The target was a metal-binding protein from Zobellella, or possibly one domain of it.

Target sequence: MVQQRRLFNPETEMTHAHDLLHTLLAHARPVPATHIHAFVAERFGKAARFCTCSHQDLSLDELLPIMQAKGKLVLTEQGWQLNFAEVCAH

Starting minibinder, 67 residues: PSSLTIAEYERLSSDELIDAFARQLRNMAASPGAQRFIAEMTRLAARRSRRLLRRFRRLIDRRFFPD

Backbone model:
């Protein structure tokens, strides 16, 4: 039996943080905090692990605070959204 | 000033789209309207080809998500 690339390519299970940012950008509206896990699972899979340039093997719960600390995401009463207005200030 | 409509953008070649999108991103203030426009343009690029979508995403990264 030939095991395909899945067992030898862990990169297929990691999603770069920018892919999440692009998905949120295309969604173009806040995602409520109660729905963010379902939103991400629907698009990247329930077992998705994330990476950035300096972090690897992150859960969504680990990724979100990192993106928030970097100023890329904000959490408001409407939910998670891109920190789009701050980009012009940089 | 208003940009072309999405229908007008759909008539452009891929190279023309890249140039027009880059110009719009450079001049665009960040706003909910800008985000909706970018979402529509992203869908247009995806309908055209995966290569164009990747080019659009690189432009967006340079403008809005620098490392």
């Amino acid at each position: 039996m030939v095991q395909q690339r899945r067992l030898f390519n862990p990169e297929t299970e990691m999603t770069h943080a920018h892919d999440l940012l692009h998905t949120l950008l295309a969604h173009a509206r806040p995602v409520p905090a109660t729905h963010i896990h379902a939103f991400v699972a629907e698009r990247f899979g329930k077992a998705a692990r994330f990476c950035t340039c300096s972090h690897q093997d992150l859960s969504l719960d680990e990724l979100l605070p990192i993106m928030q600390a970097k100023g890329k995401l904000v959490l408001t009463e409407q939910g998670w959204q891109l920190n789009f207005a701050e980009v012009c200030a940089h | 000033p208003s940009s072309l409509t999405i229908a007008e953008y759909e008539r452009l070649s891929s190279d023309e789209l890249i140039d027009a999108f880059a110009r719009q991103l450079r001049n665009m203030a960040a706003s909910p309207g800008a985000q909706r426009f970018i979402a529509e343009m992203t869908r247009l690029a995806a309908r055209r080809s995966r290569r164009l979508l990747r080019r659009f995403r690189r432009l967006i990264d340079r403008r809005f998500f620098p490392d």

The site on the target comprised the helical residues His18, Leu21, His22, Leu24, Leu25 and Ala26, the strand residue Leu82, and the loop residues Ala28, Lys72, Phe84, Ala85, Glu86 and Val87. Nothing was assayed, and all structures and effects on binding were computed. The starting binder could not be placed reliably on the target.

The first mutant combined glutamine 35 to methionine, arginine 57 to valine and proline 66 to glycine, and it underperformed the start in silico. With these changes to helix 3, helix 4 and the tail, the binder's position remained uncertain, so no contacts could explain the result.

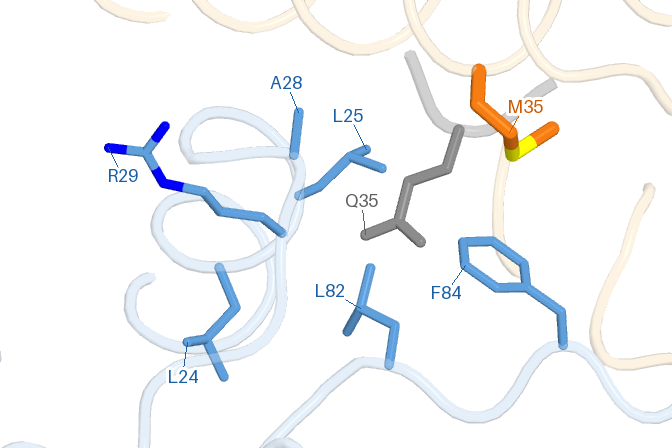
Glutamine 35 to methionine near target Leu25 and Phe84, with the old side chain gray, the new one orange and target residues blue. Only one of the repeated predictions is pictured each time, with dashes for its possible hydrogen bonds; only those that persist from model to model count as bonds in the text.

Changing isoleucine 60 to glutamine and phenylalanine 65 to glycine was predicted to be harmful. Helix 4 gave up two hydrophobic side chains, but without a dependable complex their roles could not be assigned.

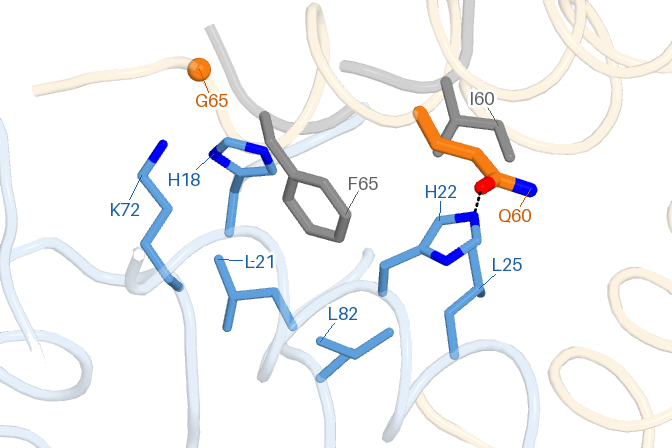
Phenylalanine 65 to glycine and isoleucine 60 to glutamine, with target His18, Leu21, His22 and Leu25.

With proline 66 to asparagine, the modelled interface improved, and this mutant became the best design so far. The binder now had a credible placement, in which Asn66 grazed target Lys72. So faint a contact suggested that the benefit lay in relieving proline's constraint on the tail, although glycine here had not helped alongside other mutations.

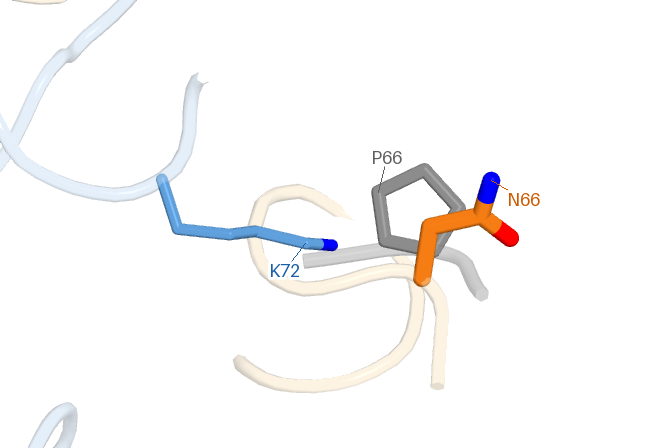
Proline 66 to asparagine, with target Lys72.

Mutating asparagine 27 to glycine was predicted to be harmless, but was not retained. Neither residue at this helix 2 position held a lasting contact with the target. Elsewhere, binder Arg43 gained a hydrogen bond to the backbone of target Ala26, and binder Asp61 settled against target His22, without net benefit.

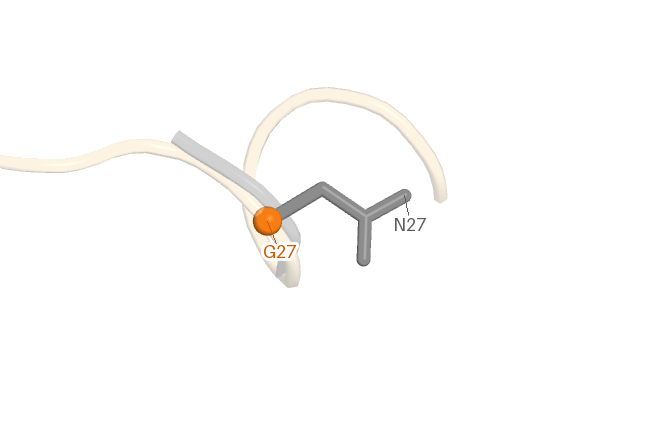
Asparagine 27 to glycine, with the old binder superposed on the new pose and no target residue nearby.

A mutant carrying glutamate 10 to alanine, glycine 33 to alanine and isoleucine 38 to leucine was predicted to bind far more tightly, and all three mutations were kept. In helix 3, Ile38 had touched only target Leu25, whereas Leu38 also reached target Phe84, bridging two hydrophobic side chains. The backbone of binder Arg57 gained a hydrogen bond to target His22. Neither alanine steadily contacted the target, though replacing glycine may have stabilized helix 3. The contributions could not be separated.

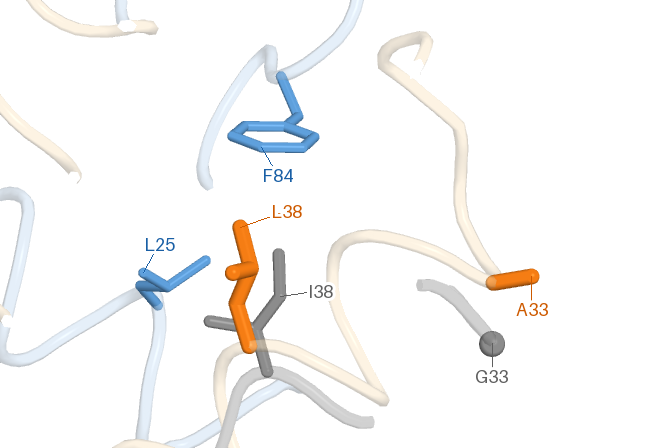
Isoleucine 38 to leucine and glycine 33 to alanine, with target Leu25 and Phe84.

On changing aspartate 61 to glycine and phenylalanine 65 to histidine, the modelled interface deteriorated sharply, leaving no reliable complex. Asp61 had lain against target His18 and His22 and hydrogen-bonded to both. Phe65 had nestled among target His18, Leu21, His22, Leu82 and Phe84, its backbone bonding to target His18 and Lys72. Glycine offered no carboxylate, and a polar histidine probably suited that partly hydrophobic pocket poorly.

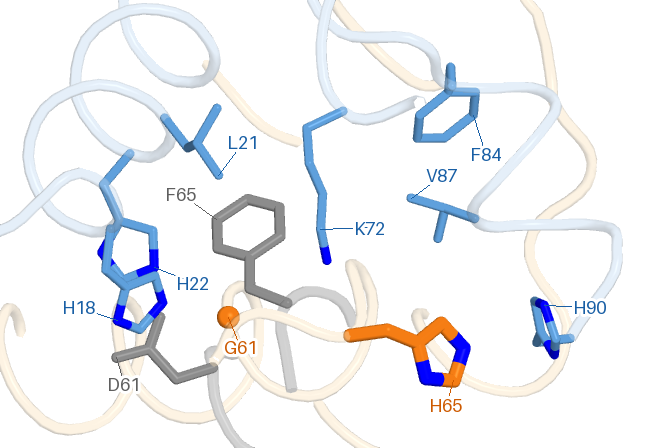
Phenylalanine 65 to histidine and aspartate 61 to glycine, with target His18, Leu21, His22 and Phe84.

The glutamine 35 to arginine mutant was predicted to bind more weakly. Gln35 had rested on target Leu25 and Phe84, while arginine kept only Phe84. A longer, charged side chain apparently fitted this nonpolar patch less well.

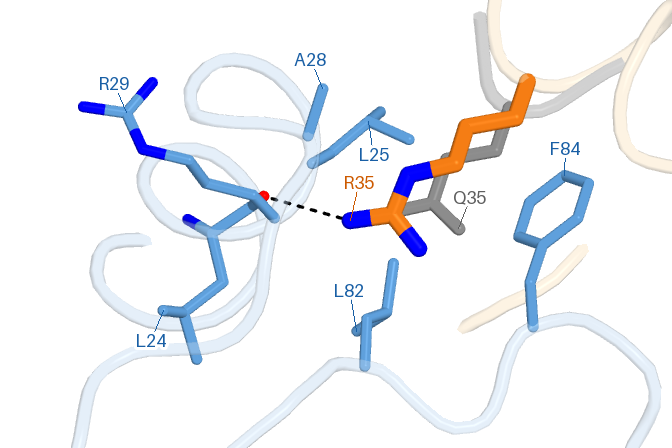
Glutamine 35 to arginine, with target Leu25, Leu82 and Phe84.

Alanine 39 to leucine, paired with phenylalanine 65 to leucine, greatly underperformed in silico, and the binder lost its defined position. Ala39 had skimmed target Leu25, Ala26 and Ala28, where leucine may have been too bulky. At position 65, leucine preserved hydrophobicity but lacked the broad aromatic ring. Either change could have been responsible.

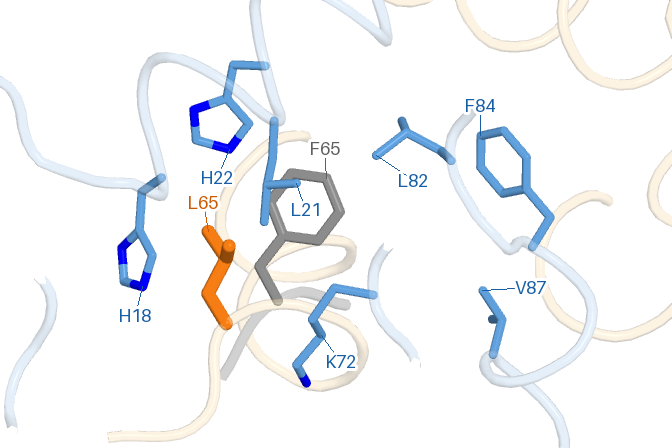
Phenylalanine 65 to leucine, with target His18, Leu21, His22 and Leu82.

Alanine 45 to isoleucine, paired with aspartate 67 to glutamine, outperformed the best design so far in silico, and both were carried forward. Position 45 in helix 3 had no persistent target contact before or after, while the terminal Gln67 newly brushed target Lys72. Binder Ala30 gained a backbone-to-backbone hydrogen bond with target Glu86, and binder Thr42 came against target Ala26. The benefit may therefore have arisen indirectly, from how the binder was seated.

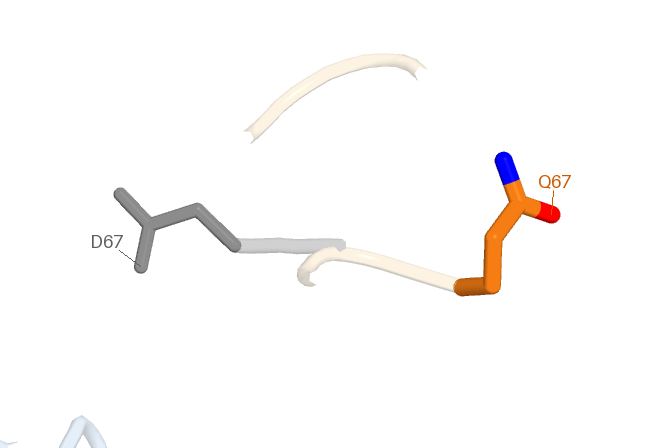
Aspartate 67 to glutamine, with the old binder superposed on the new pose and no target residue nearby.

Together, alanine 29 to proline and alanine 39 to serine were predicted to be harmful. Ser39 kept alanine's contact with target Ala26 and added a hydrogen bond to its backbone. Pro29, however, lost a light touch on target Val87, and neighbouring Ala30 lost its bond to target Glu86. Proline may have distorted the loop, or burying a hydroxyl may have cost more than the new bond returned.

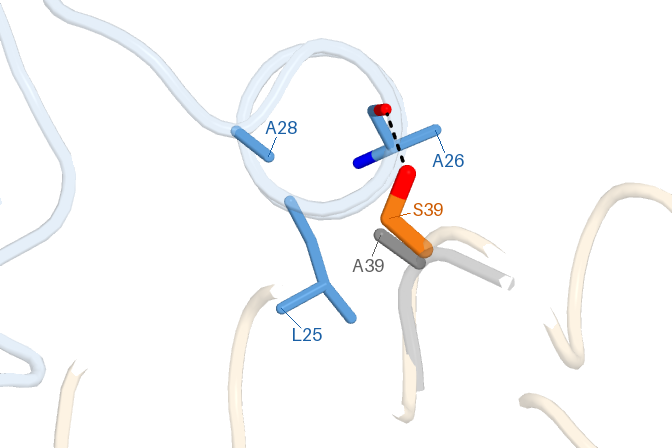
Alanine 39 to serine, with target Leu25, Ala26 and Ala28.

With isoleucine 60 to threonine and aspartate 61 to threonine, the modelled interface deteriorated. Thr60 kept target His22 but no longer reached Leu25, and Thr61 hydrogen-bonded to target His22 but not His18. Binder Asn66 acquired a bond to that His18, while binder Phe65 lost its hold on it, and the Ala30 bond to target Glu86 disappeared. Helix 4 thus seemed less well anchored.

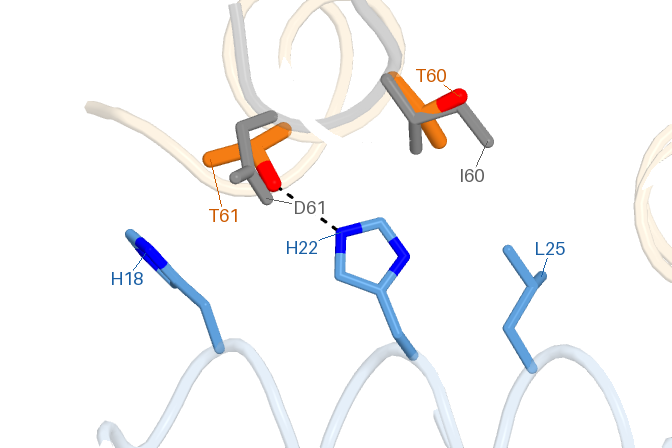
Aspartate 61 and isoleucine 60, each to threonine, with target His18, His22 and Leu25.

The mutant combining arginine 57 to lysine and isoleucine 60 to leucine was predicted to bind far more weakly. Both positions still met target His22, but Leu60 missed target Leu25, and binder Ala30 lost its backbone bond. Isoleucine's branching may have mattered, although the contacts hardly accounted for so large an effect.

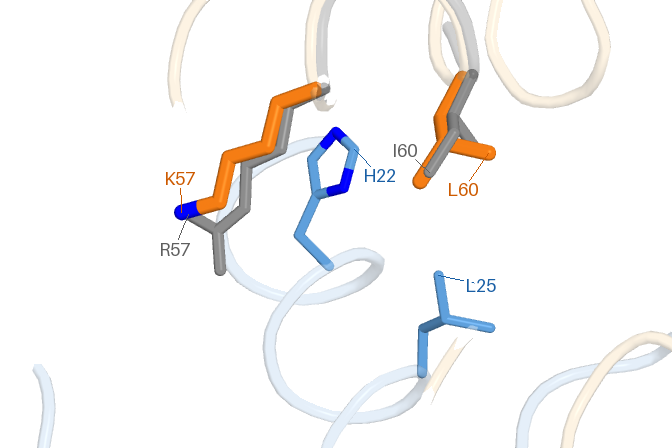
Isoleucine 60 to leucine and arginine 57 to lysine, with target His22 and Leu25.

Introducing isoleucine 45 to methionine, arginine 57 to leucine and asparagine 66 to proline made the modelled interface deteriorate severely. Met45 stayed off the target, Leu57 kept target His22, and Pro66 still grazed target Lys72 but not His18. Binder Phe65 gained target Phe84, yet binder Gln35, Ile60 and Ala30 lost their links to target Leu25, His22 and Glu86, respectively. The restored proline was a plausible cause, since its removal had been favorable, but it was not isolated here.

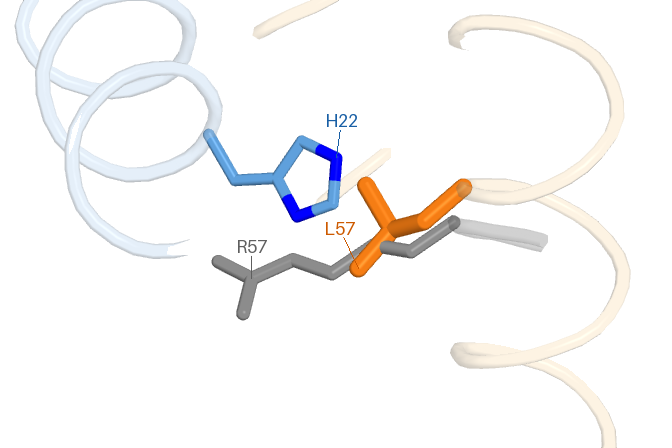
Arginine 57 to leucine, with target His22.

Changing alanine 29 to glutamate left predicted binding about the same, and the mutation was not adopted. This loop position lost its faint contact with target Val87, and binder Ala30 again lost its bond to target Glu86. That bond therefore seemed dispensable, and unlikely by itself to explain the earlier declines.

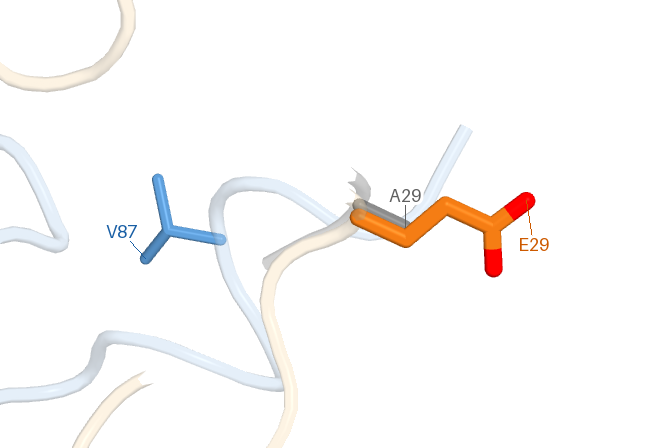
Alanine 29 to glutamate, with target Val87.

A mutant with isoleucine 60 to valine, phenylalanine 64 to tyrosine and glutamine 67 to methionine underperformed by a wide margin in silico. The shorter Val60 lost target Leu25, as threonine and leucine had. Tyr64 remained against target Phe84, and Met67 lay on target His18, perhaps competing with binder Phe65, whose backbone bond to that histidine vanished. Binder Leu38 also parted from target Phe84, so the disturbance spanned both helices.

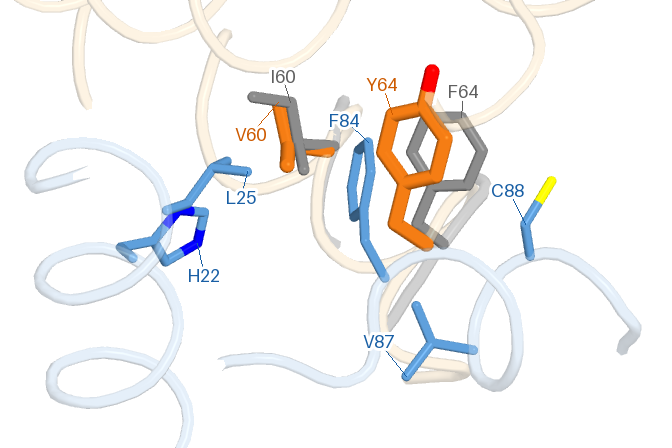
Isoleucine 60 to valine and phenylalanine 64 to tyrosine, with target His22, Leu25 and Phe84.

Alanine 30 to isoleucine, aspartate 61 to leucine and phenylalanine 64 to tyrosine were jointly predicted to be very harmful. No trustworthy arrangement remained. Ala30 and Phe64 had both lain against target Phe84, where extra bulk or a hydroxyl may have fitted badly, and leucine could not reproduce the hydrogen bonds from Asp61 to the target histidines.

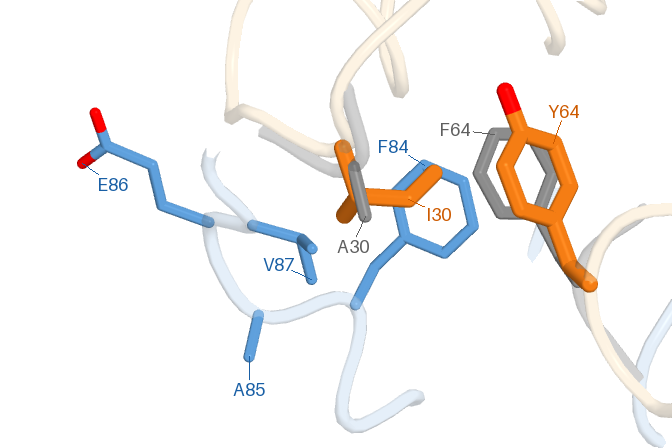
Alanine 30 to isoleucine and phenylalanine 64 to tyrosine, superposed on the earlier design's pose, with target Phe84, Glu86 and Val87.

Bearing alanine 29 to tryptophan, glutamine 35 to leucine and alanine 39 to leucine, the binder was predicted to bind much more weakly and could no longer be positioned with confidence. The original residues had met target Val87, Leu25, Phe84 and Ala26. Both mutants containing Leu39 lost their placement, which suggested crowding near target Ala26, although neither tested it alone.

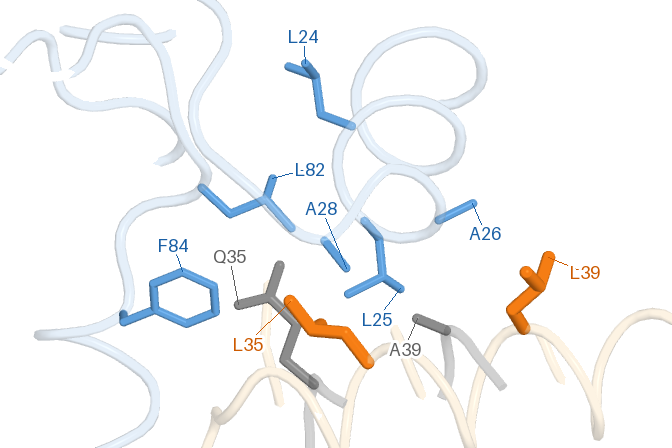
Glutamine 35 and alanine 39, each to leucine, with target Leu25, Ala26 and Phe84.

The phenylalanine 65 to serine mutant heavily underperformed in silico, with no dependable binding mode. A small polar side chain presumably could not fill the space among target His18, Leu21, His22 and Leu82. As a single mutation, it tied the loss directly to position 65.

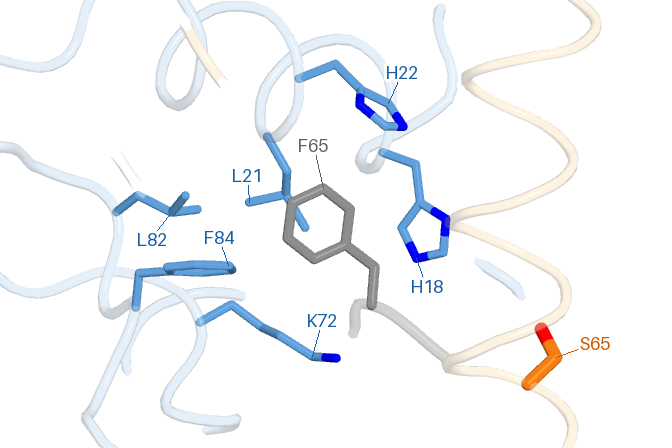
Phenylalanine 65 to serine, superposed on the earlier design's pose, with target His18, Leu21, His22 and Leu82.

The best design overall carried Ala10, Ala33, Leu38, Ile45, Asn66 and Gln67. It had a confidently modelled interface and was predicted to bind far more tightly than the start.

Final sequence: PSSLTIAEYARLSSDELIDAFARQLRNMAASPAAQRFLAEMTRLIARRSRRLLRRFRRLIDRRFFNQ

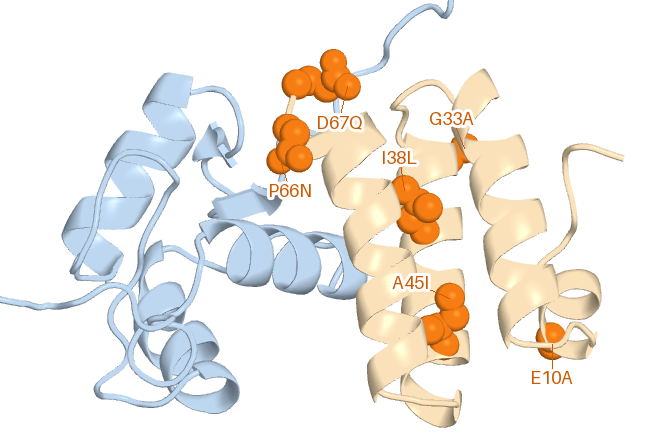
The final complex, with the target pale blue, the binder pale orange and side chains that differ from the start as orange spheres.

Overall, the predictions favored a binder whose helices 3 and 4 covered the target's hydrophobic surface while satisfying its histidines. On helix 4, this meant phenylalanine at 65 in the pocket by target Leu21 and Leu82, the clearest preference. Combined mutations, which were less conclusive, also pointed to aspartate at 61 for target His18 and His22, and isoleucine at 60 to reach target Leu25, with binder Arg57 and Phe64 packing alongside. On helix 3, the favored design spanned target Leu25 and Phe84 with Gln35 and Leu38, and met target Ala26 with a small Ala39, supported by Thr42 and a hydrogen bond from Arg43. In the preceding loop, a compact Ala30 lay against target Phe84. The predictions disfavored serine at 65, arginine at 35 and proline at 66, and more tentatively bulk at 39 and even conservative replacements at 60.